# Nanobody mutations against a CheY-like chemotaxis protein

The target is a CheY-like chemotaxis protein from Flavobacterium; the binder is a nanobody.

Target sequence: MLYRNILLIDDDREDAELFMEAVDQLNKNILLRWESSPQTALEELRGSDKLPELIFLDYNMPRINGLELLVSLKNDARLKDIPVVMISTPSADFMKSKIGQHNILAYISKPNSFGELLSQLDSLLQP
Starting binder, the first parent: QVQLVESGGGLVQPGRSLRLSCAASGYINIIFAMAWYRQAPGKQRELVASINFADSTDYADSVKGRFTISRDNGKNTVYLQMNSLKPEDTAVYYCNVFLTNYWGQGTQVTVSS

Folding the sequences together gives this model.
Amino acid sequence: MLYRNILLIDDDREDAELFMEAVDQLNKNILLRWESSPQTALEELRGSDKLPELIFLDYNMPRINGLELLVSLKNDARLKDIPVVMISTPSADFMKSKIGQHNILAYISKPNSFGELLSQLDSLLQP
Amino acid sequence: QVQLVESGGGLVQPGRSLRLSCAASGYINIIFAMAWYRQAPGKQRELVASINFADSTDYADSVKGRFTISRDNGKNTVYLQMNSLKPEDTAVYYCNVFLTNYWGQGTQVTVSS
């Protein structure tokens, strides 16, 4: 399993619950944490001895958007190498001007269905 | 399942050019960071070039100025343009979803008189 310990940062409970259900259905023996607050997530990451192997980051969060959190991660010597998958509603072309200088593993357009979410996660979460 | 298929390898004389292609499939609405690696006989696989979701690129020092990685806009094909080829560029070239275990089968590039 390439990615066993995964962090989801998304302030929308309904989206997070669907994400957690999709990961569970994939049955890949993944330890998933959900954090609804980007500020809390960053504080915990900076203070933690154990880091996630992959971060899923929702761009559209009300108080601190995913760009600000991504920049903070990439500026931290301990955190900058954790692969990040960005989840966003805007097109990749729009996001290029915002985060195009940052190296992330993948950019995901927000899925239109639970089946699409399952397919996206199956592709990203290799056995 | 994500699948990567390389093509475009071959035998060329020093100083010539080749263009490698990597067709990626088996996923929906994901834009991966992609990379080209190469492995010469008896050597470790090494990173040659990478391209992020927004087409920002990075290169190994040994190929800077000679090789260009690019991506077909809106499609899942990544290219490696290899100019001014040298015998030292002889290797199997692999397409990879960057930081993952998704690898193509490889395509042989041989630069020889």

Every structure and outcome below is computed by a predictive model, and none has been checked by experiment. Numbering is sequential along each chain.

## CDR2 Phe53 and the start of CDR1

Note on I28Y/F53Y/S56R: binding is predicted to go down, by a large margin. In the parent, binder Phe53 in CDR2 sits against target Ile99, Gly100, Ile104 and Tyr107, while the backbone of Ile28 in CDR1 hydrogen-bonds to target Gln120. Ser56 only grazes Gly100. The model cannot settle where any of the three new side chains goes. One plausible factor is the polar hydroxyl that Tyr53 brings to a largely apolar site, but the mutations are not separated. The parent stays.

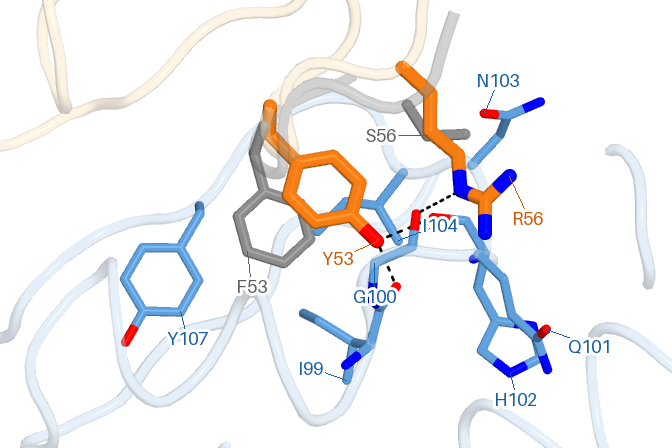
Close-up of F53Y and S56R, with the old side chains in gray, the new ones in orange and target residues, including Ile99, Gly100, Ile104 and Tyr107, in blue. Only one of the repeated predictions is pictured each time, with dashes for its possible hydrogen bonds; a bond that most other predictions lack is treated as absent in the text.

Entry — F53L, binder against the target: a large predicted regression from the parent. Leu53 still touches target Ile99, Ile104 and Tyr107 and picks up Ala106, but it gives up Gly100. Nearby, binder Ile28 gains contact with Glu116 and Asn29 with Ser109, while Phe32 lets go of Ala106. The likely reason is that leucine, though apolar, is smaller than phenylalanine and has no flat ring to cover this surface. Phe53 is kept.

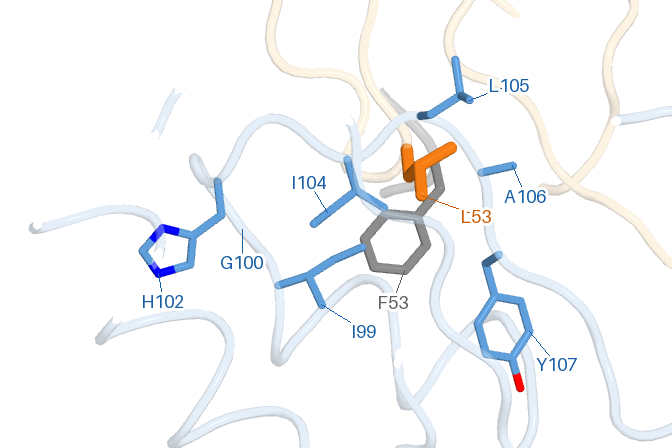
Close-up of F53L beside target Ile99, Gly100, Ile104, Ala106 and Tyr107.

I30L leaves a much weaker binder, by prediction. Ile30 lies in CDR1, where the parent's side chain rests on target Ile108, Gln120 and Leu124. The model gives no dependable placement for Leu30, so there are no new contacts to compare. Both side chains are apolar and similar in size; at most, the different branching may suit the site less well. The parent is unchanged.

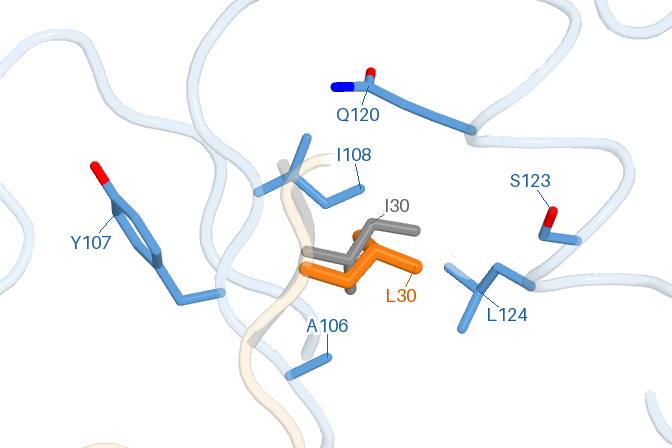
Close-up of I30L beside target Ile108, Gln120 and Leu124.

## Asn29, Phe32 and Phe53

It is Y27D/F53N/N101S that is being evaluated, and the resulting binder is predicted to be a far looser binder of the target than the parent. Tyr27 has only a fleeting touch with target Ser123, and Asn101 in CDR3 offers a backbone hydrogen bond to Gln126. Phe53 has the most to lose: asparagine is small and polar, a poor match for Ile99, Ile104 and Tyr107. That is an inference, since all three new residues are placed uncertainly and no variant separates them. None is carried forward.

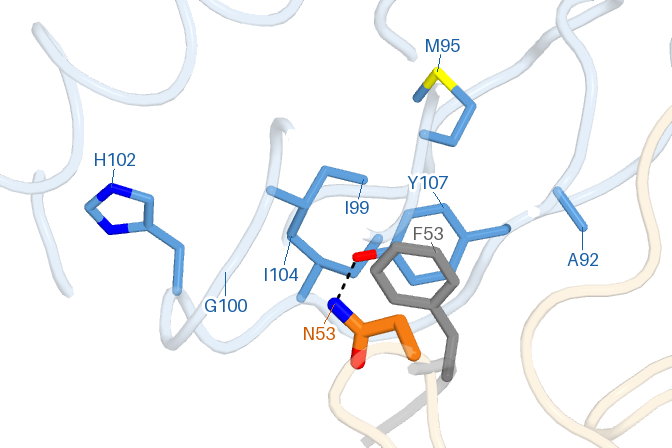
Close-up of F53N beside target Ile99, Gly100, Ile104 and Tyr107.

Effect of F32Y on target engagement: strongly reduced relative to the parent, according to the model. This CDR1 phenylalanine packs against target Ala106 and Leu124. Tyrosine keeps the ring and adds one hydroxyl, yet its position cannot be predicted reliably. The simplest inference is that the extra polar group is unwelcome beside two apolar side chains. Phe32 remains in the parent.

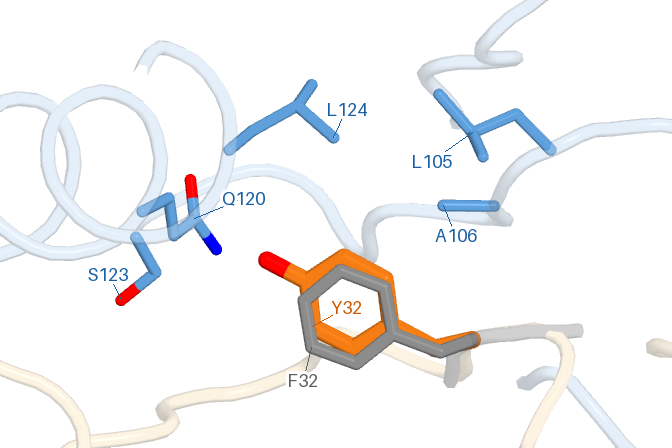
Close-up of F32Y beside target Ala106 and Leu124.

Note on N29L: binding goes down sharply in the prediction. Asn29 does several jobs in the parent: its backbone pairs with the backbone of target Ser109 and hydrogen-bonds to Gln120, and the residue also hydrogen-bonds to Glu116. Leu29 keeps both backbone links and packs on Ser109, but the bond to Glu116 is gone. Around it, Ile30 loses Ile108, while Phe53 trades Gly100 for Ala92 and Lys96. An apolar side chain cannot replace asparagine's hydrogen bond to an acidic residue, which probably explains much of the loss. Asn29 stays.

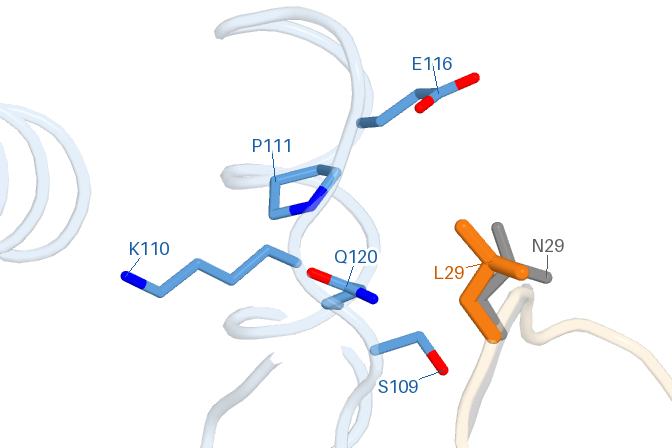
Close-up of N29L beside target Ser109, Glu116 and Gln120.

Entry — F32Y/F53M, binder against the target: a large regression from the parent, as modelled. Both phenylalanines are replaced, the one facing target Ala106 and Leu124 and the one facing Ile99, Gly100, Ile104 and Tyr107. Neither Tyr32 nor Met53 receives a trustworthy position. Methionine is apolar but lacks an aromatic ring, which may matter at position 53; the pair cannot show how the loss is shared. Both phenylalanines are retained.

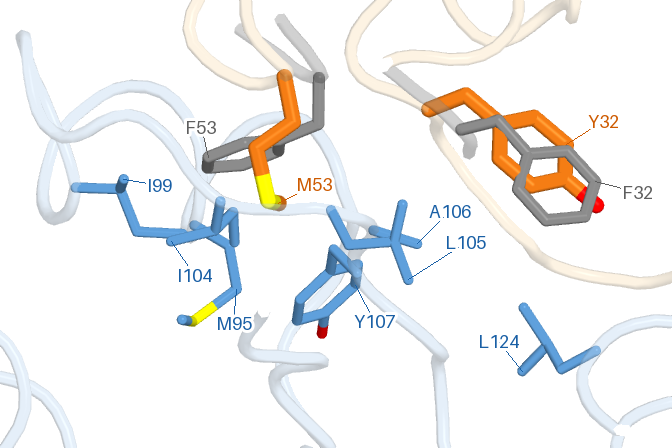
Close-up of F32Y and F53M beside target Ile99, Ile104, Ala106, Tyr107 and Leu124.

## CDR1 and the tip of CDR3

I28Y/N101Q leaves a weaker binder, by prediction; the drop is plain rather than large. Tyr28 gives up the backbone hydrogen bond to target Gln120 but packs on Glu116 and hydrogen-bonds to it. Gln101 keeps the backbone bond to Gln126 that Asn101 made. Asn29 also gains Ser109, and Phe53 gains Lys96. On contacts alone this looks like a fair exchange, so they do not explain the decline, and the two mutations remain entangled. The parent holds.

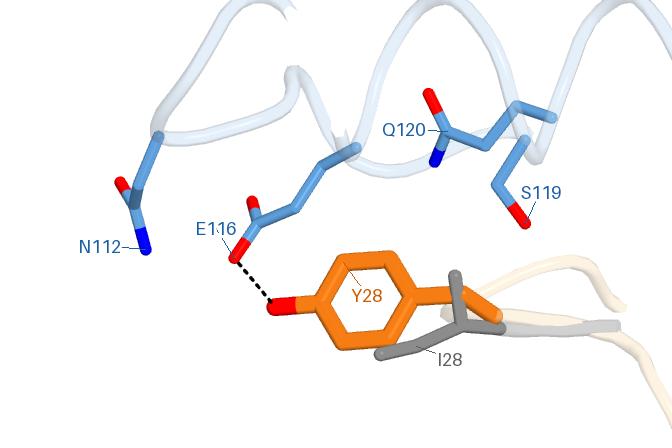
Close-up of I28Y beside target Glu116, Ser119 and Gln120.

It is N29Y/Y102L that is being evaluated, and the resulting binder is expected to be a far looser binder of the target than the parent. Asn29 links to target Ser109, Glu116 and Gln120. Tyr102, in CDR3, packs on Ser123 and Gln126 and hydrogen-bonds through its side chain to the backbone of Ser123. Neither replacement has a clear predicted position. Tyrosine's bulk may fit poorly where the compact asparagine sat, though Y102L could share the blame. Neither mutation is adopted.

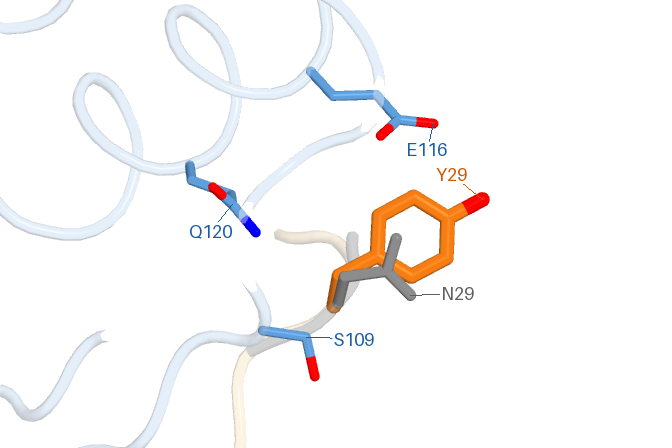
Close-up of N29Y beside target Ser109, Glu116 and Gln120.

Effect of Y27F/I31L on target engagement: predicted to be greatly reduced relative to the parent. Phe27 now packs on target Ser123. Leu31 keeps the backbone pairing with Tyr107, but loses the side-chain packing that Ile31 had there. Further away, Asn29 loses its backbone bond to Gln120, and Asn52 in CDR2 loses its side-chain bonds to the backbones of Gly100 and His102. Gains at Glu116, Ser109 and Ala92 do not make up the difference. The broad loss of hydrogen bonds fits the result, but which mutation causes it is unknown. The parent continues.

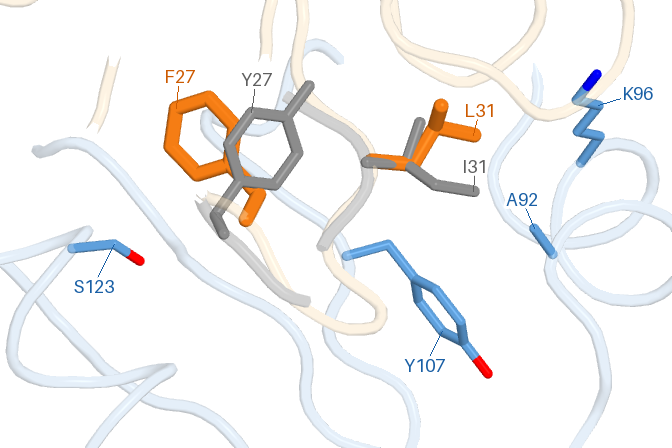
Close-up of Y27F and I31L beside target Ala92, Lys96, Tyr107 and Ser123.

Note on N29V/N52F/F98E: binding goes down by a wide margin in the model. All three new side chains are left without a firm position. Val29 cannot hydrogen-bond through its side chain to target Glu116, and Phe52 cannot do so to the backbones of Gly100 and His102. Glu98 puts a charge in CDR3 near Leu105, which Phe98 had only brushed. Lost polar partners are a reasonable inference, but the three changes cannot be ranked. All are dropped.

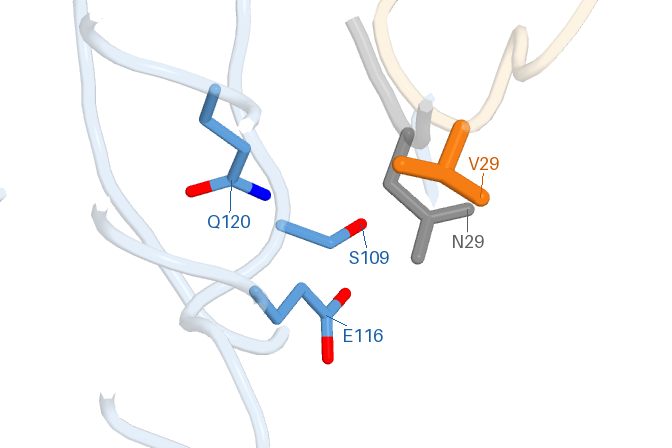
Close-up of N29V beside target Ser109, Glu116 and Gln120.

## CDR2 beside the Gly100 to Ile104 loop

Entry — N52Y, binder against the target: a predicted improvement on the parent. Asn52 hydrogen-bonded to the backbones of target Gly100 and His102; Tyr52 gives that up and packs on Asn103 instead. Phe53 adds Ala92 and Lys96, and Ser56 adds Gln101. There are costs: Asn29 loses its backbone bond to Gln120, Ile30 loses Leu124 and Phe32 loses Ala106. A larger, aromatic side chain probably covers more of this loop. N52Y is carried forward, and this design becomes the parent.

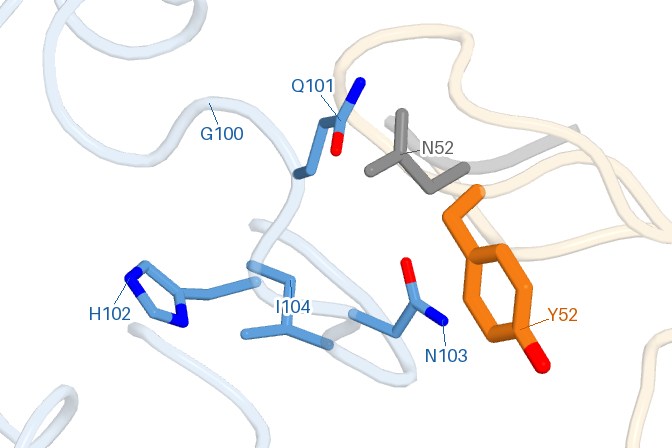
Close-up of N52Y beside target Gly100, His102 and Asn103.

I28L/F53I leaves a much weaker binder in the prediction. Phe53 in the new parent reaches target Ala92, Met95, Lys96, Ile99, Ile104 and Tyr107. Ile53 keeps only Ile104 from that list and adds Ala106. Position 28 makes light contact before and after. Phe32 regains Ala106, while Ala54 loses Lys96. The smaller side chain at position 53 leaves much of the surface uncovered, a likely though not isolated cause. The parent with Tyr52 stays.

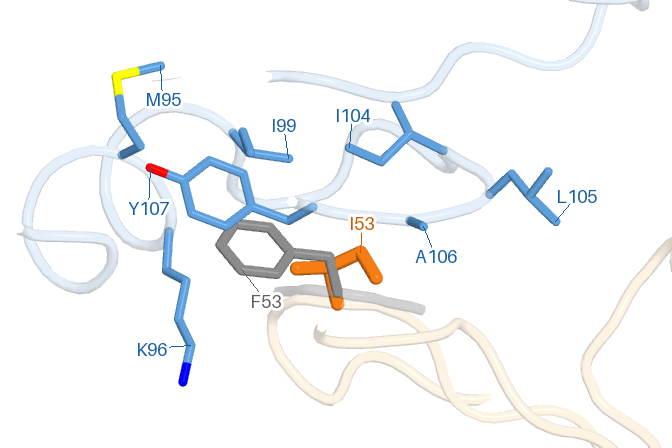
Close-up of F53I beside target Met95, Lys96, Ile99, Ile104 and Tyr107.

It is Y52F that is being evaluated, and the resulting binder is predicted to be about as tight a binder of the target as the parent. Phe52 packs on target Asn103 just as Tyr52 did, and Ile28 gains contact with Glu116. Only a hydroxyl has been removed, which suggests that the ring matters here more than the polar group. With no predicted gain, Tyr52 is kept.

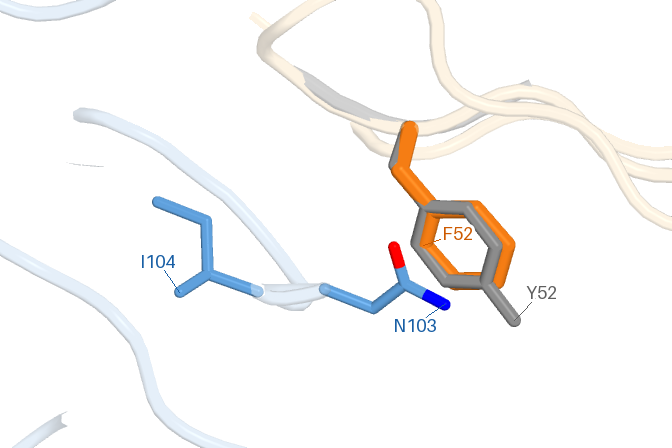
Close-up of Y52F beside target Asn103 and Ile104.

Effect of A54Y/S56F/Y102F on target engagement: severely reduced relative to the parent, by prediction. Tyr54 keeps target Lys96 but loses Gly100. Phe56 packs on His102 and Asn103, replacing Ser56's contact with Gln101 and its hydrogen bond to Asn103. Phe102 still packs on Ser123 and Gln126 without the bond to the Ser123 backbone. Two bulky rings in place of small CDR2 residues may crowd the loop, but the trio cannot be untangled. The parent stands.

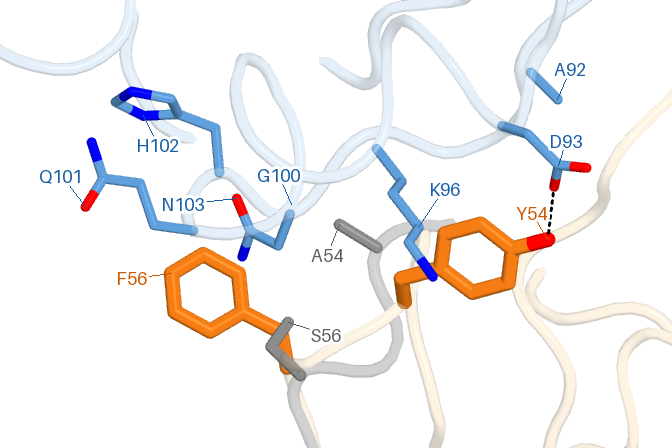
Close-up of A54Y and S56F beside target Lys96, Gly100, Gln101, His102 and Asn103.

## Lys96, the Ser123 end and Phe53

Note on I31E/F98L/L99G: binding goes up in the prediction. Glu31 keeps the backbone pairing with target Tyr107, packs on Ala92 and forms a salt bridge with Lys96, replacing the one from binder Asp55. Leu98 packs on Leu105. Gly99 retains the backbone bond to Tyr3 but sheds the packing on Pro83 and Leu105. Opposite charges make Glu31 and Lys96 a sensible match, although the benefit cannot be assigned to one mutation. All three are carried forward into the new parent.

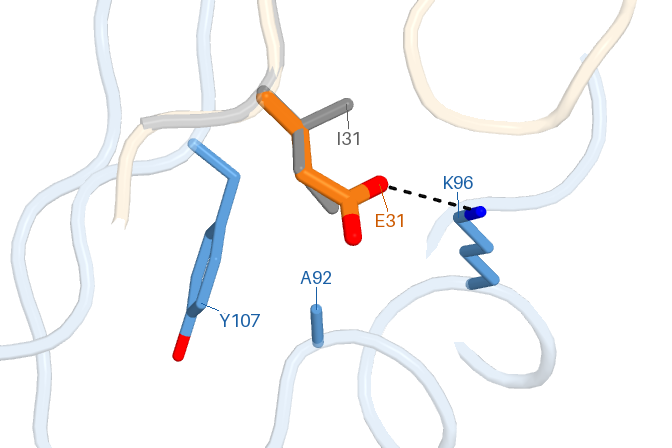
Close-up of I31E beside target Ala92, Lys96 and Tyr107.

Entry — E31I/Y52N, binder against the target: a large predicted regression from the parent. Both positions return to their starting residues. Ile31 keeps the backbone pairing with target Tyr107 but loses Ala92 and the salt bridge to Lys96, which Asp55 takes up again. Asn52 bonds to the backbone of Gly100 but no longer packs on Asn103. Ser56 loses its bond to Asn103, and Ala33 and Leu98 lose Leu105. Losing a charge match and an aromatic contact together fits the fall, without dividing it. Glu31 and Tyr52 remain.

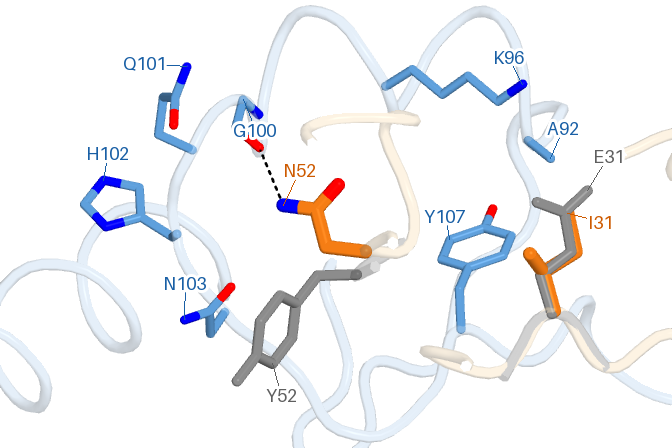
Close-up of E31I and Y52N beside target Ala92, Lys96, Gly100, Asn103 and Tyr107.

M34L/Y102T leaves a stronger binder, as predicted. Residue 34, in CDR1, has no lasting contact with the target before or after. Thr102 abandons everything Tyr102 did at target Ser123 and Gln126. Elsewhere, Ile30 gains Ala106 and Leu124 and loses Gln120; Phe32 gains Ser123; Asn29 loses Ser109 and Ala54 loses Gly100. The contacts do not clearly explain the gain, nor show which mutation supplies it. Both are carried forward, giving a new parent.

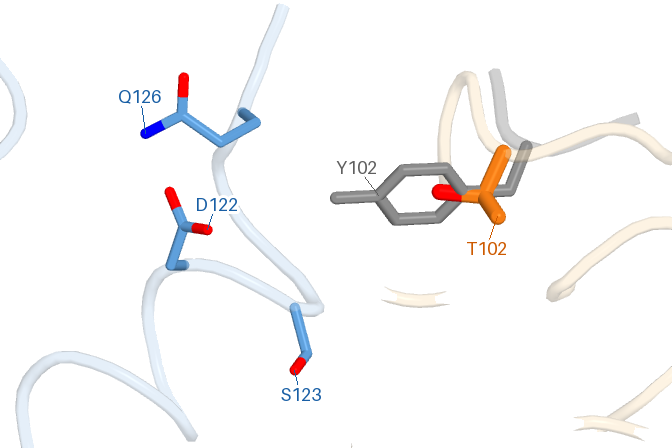
Close-up of Y102T beside target Asp122, Ser123 and Gln126.

It is F53L, now in the latest parent, that is being evaluated, and the resulting binder is predicted to be a looser binder of the target than the parent, plainly but not drastically. Leu53 holds target Lys96, Ile104 and Tyr107 and gains Ala106, but loses Ala92, Met95 and Ile99. Phe32 also drops Ser123 and Leu124. The smaller, non-aromatic side chain again seems to cover too little. Phe53 is retained.

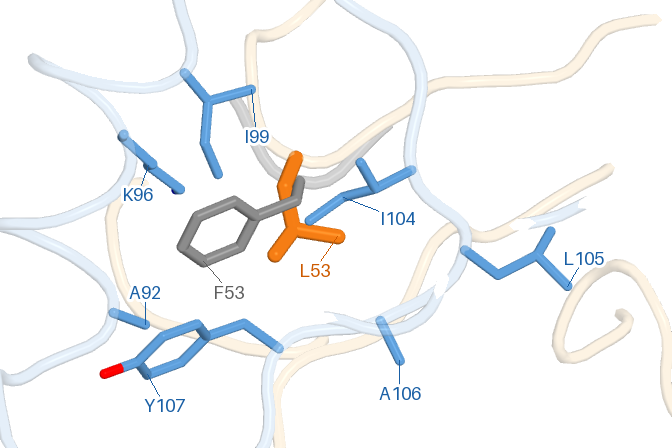
Close-up of F53L beside target Ala92, Lys96, Ile99, Ile104, Ala106 and Tyr107.

The best design overall is therefore the parent carrying I31E/M34L/N52Y/F98L/L99G/Y102T, predicted to bind far better than the starting binder.

Final binder: QVQLVESGGGLVQPGRSLRLSCAASGYINIEFALAWYRQAPGKQRELVASIYFADSTDYADSVKGRFTISRDNGKNTVYLQMNSLKPEDTAVYYCNVLGTNTWGQGTQVTVSS

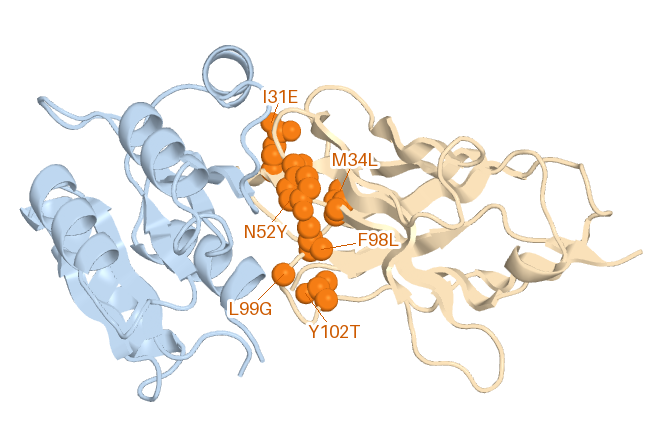
The whole final complex, with the target in pale blue, the binder in pale orange and the side chains that differ from the start as orange spheres.

## What this target wants from a binder

The predictions favor a large aromatic, apolar residue at binder position 53, facing target Ala92, Met95, Lys96, Ile99, Ile104 and Tyr107. Phenylalanine outperforms every design that replaces it. Leucine falls short on its own in two parents; tyrosine, asparagine, methionine and isoleucine fail only in company, so their individual costs are less certain.

In CDR1, keep Asn29 for target Glu116, Ile30 for the apolar patch around Ile108 and Leu124, and Phe32 beside Leu124. Single changes to leucine, leucine and tyrosine, respectively, are each predicted to cost a great deal. Ile28 is best left alone, though its replacements were never tested singly.

Position 52 favors an aromatic ring against Asn103, with or without a hydroxyl. At position 31, an acidic side chain suits Lys96, with the reservation that glutamate arrived alongside two CDR3 changes. Small residues at 54 and 56 look prudent, since the bulky pair was tried only together with Y102F.

CDR3 is less settled. Leu98, Gly99 and Thr102 belong to improved designs, but none was isolated. Thr102 does suggest that direct contact from that side chain is dispensable. Above all, avoid shrinking Phe53, adding polarity at Phe32 or giving up Asn29's side-chain hydrogen bond.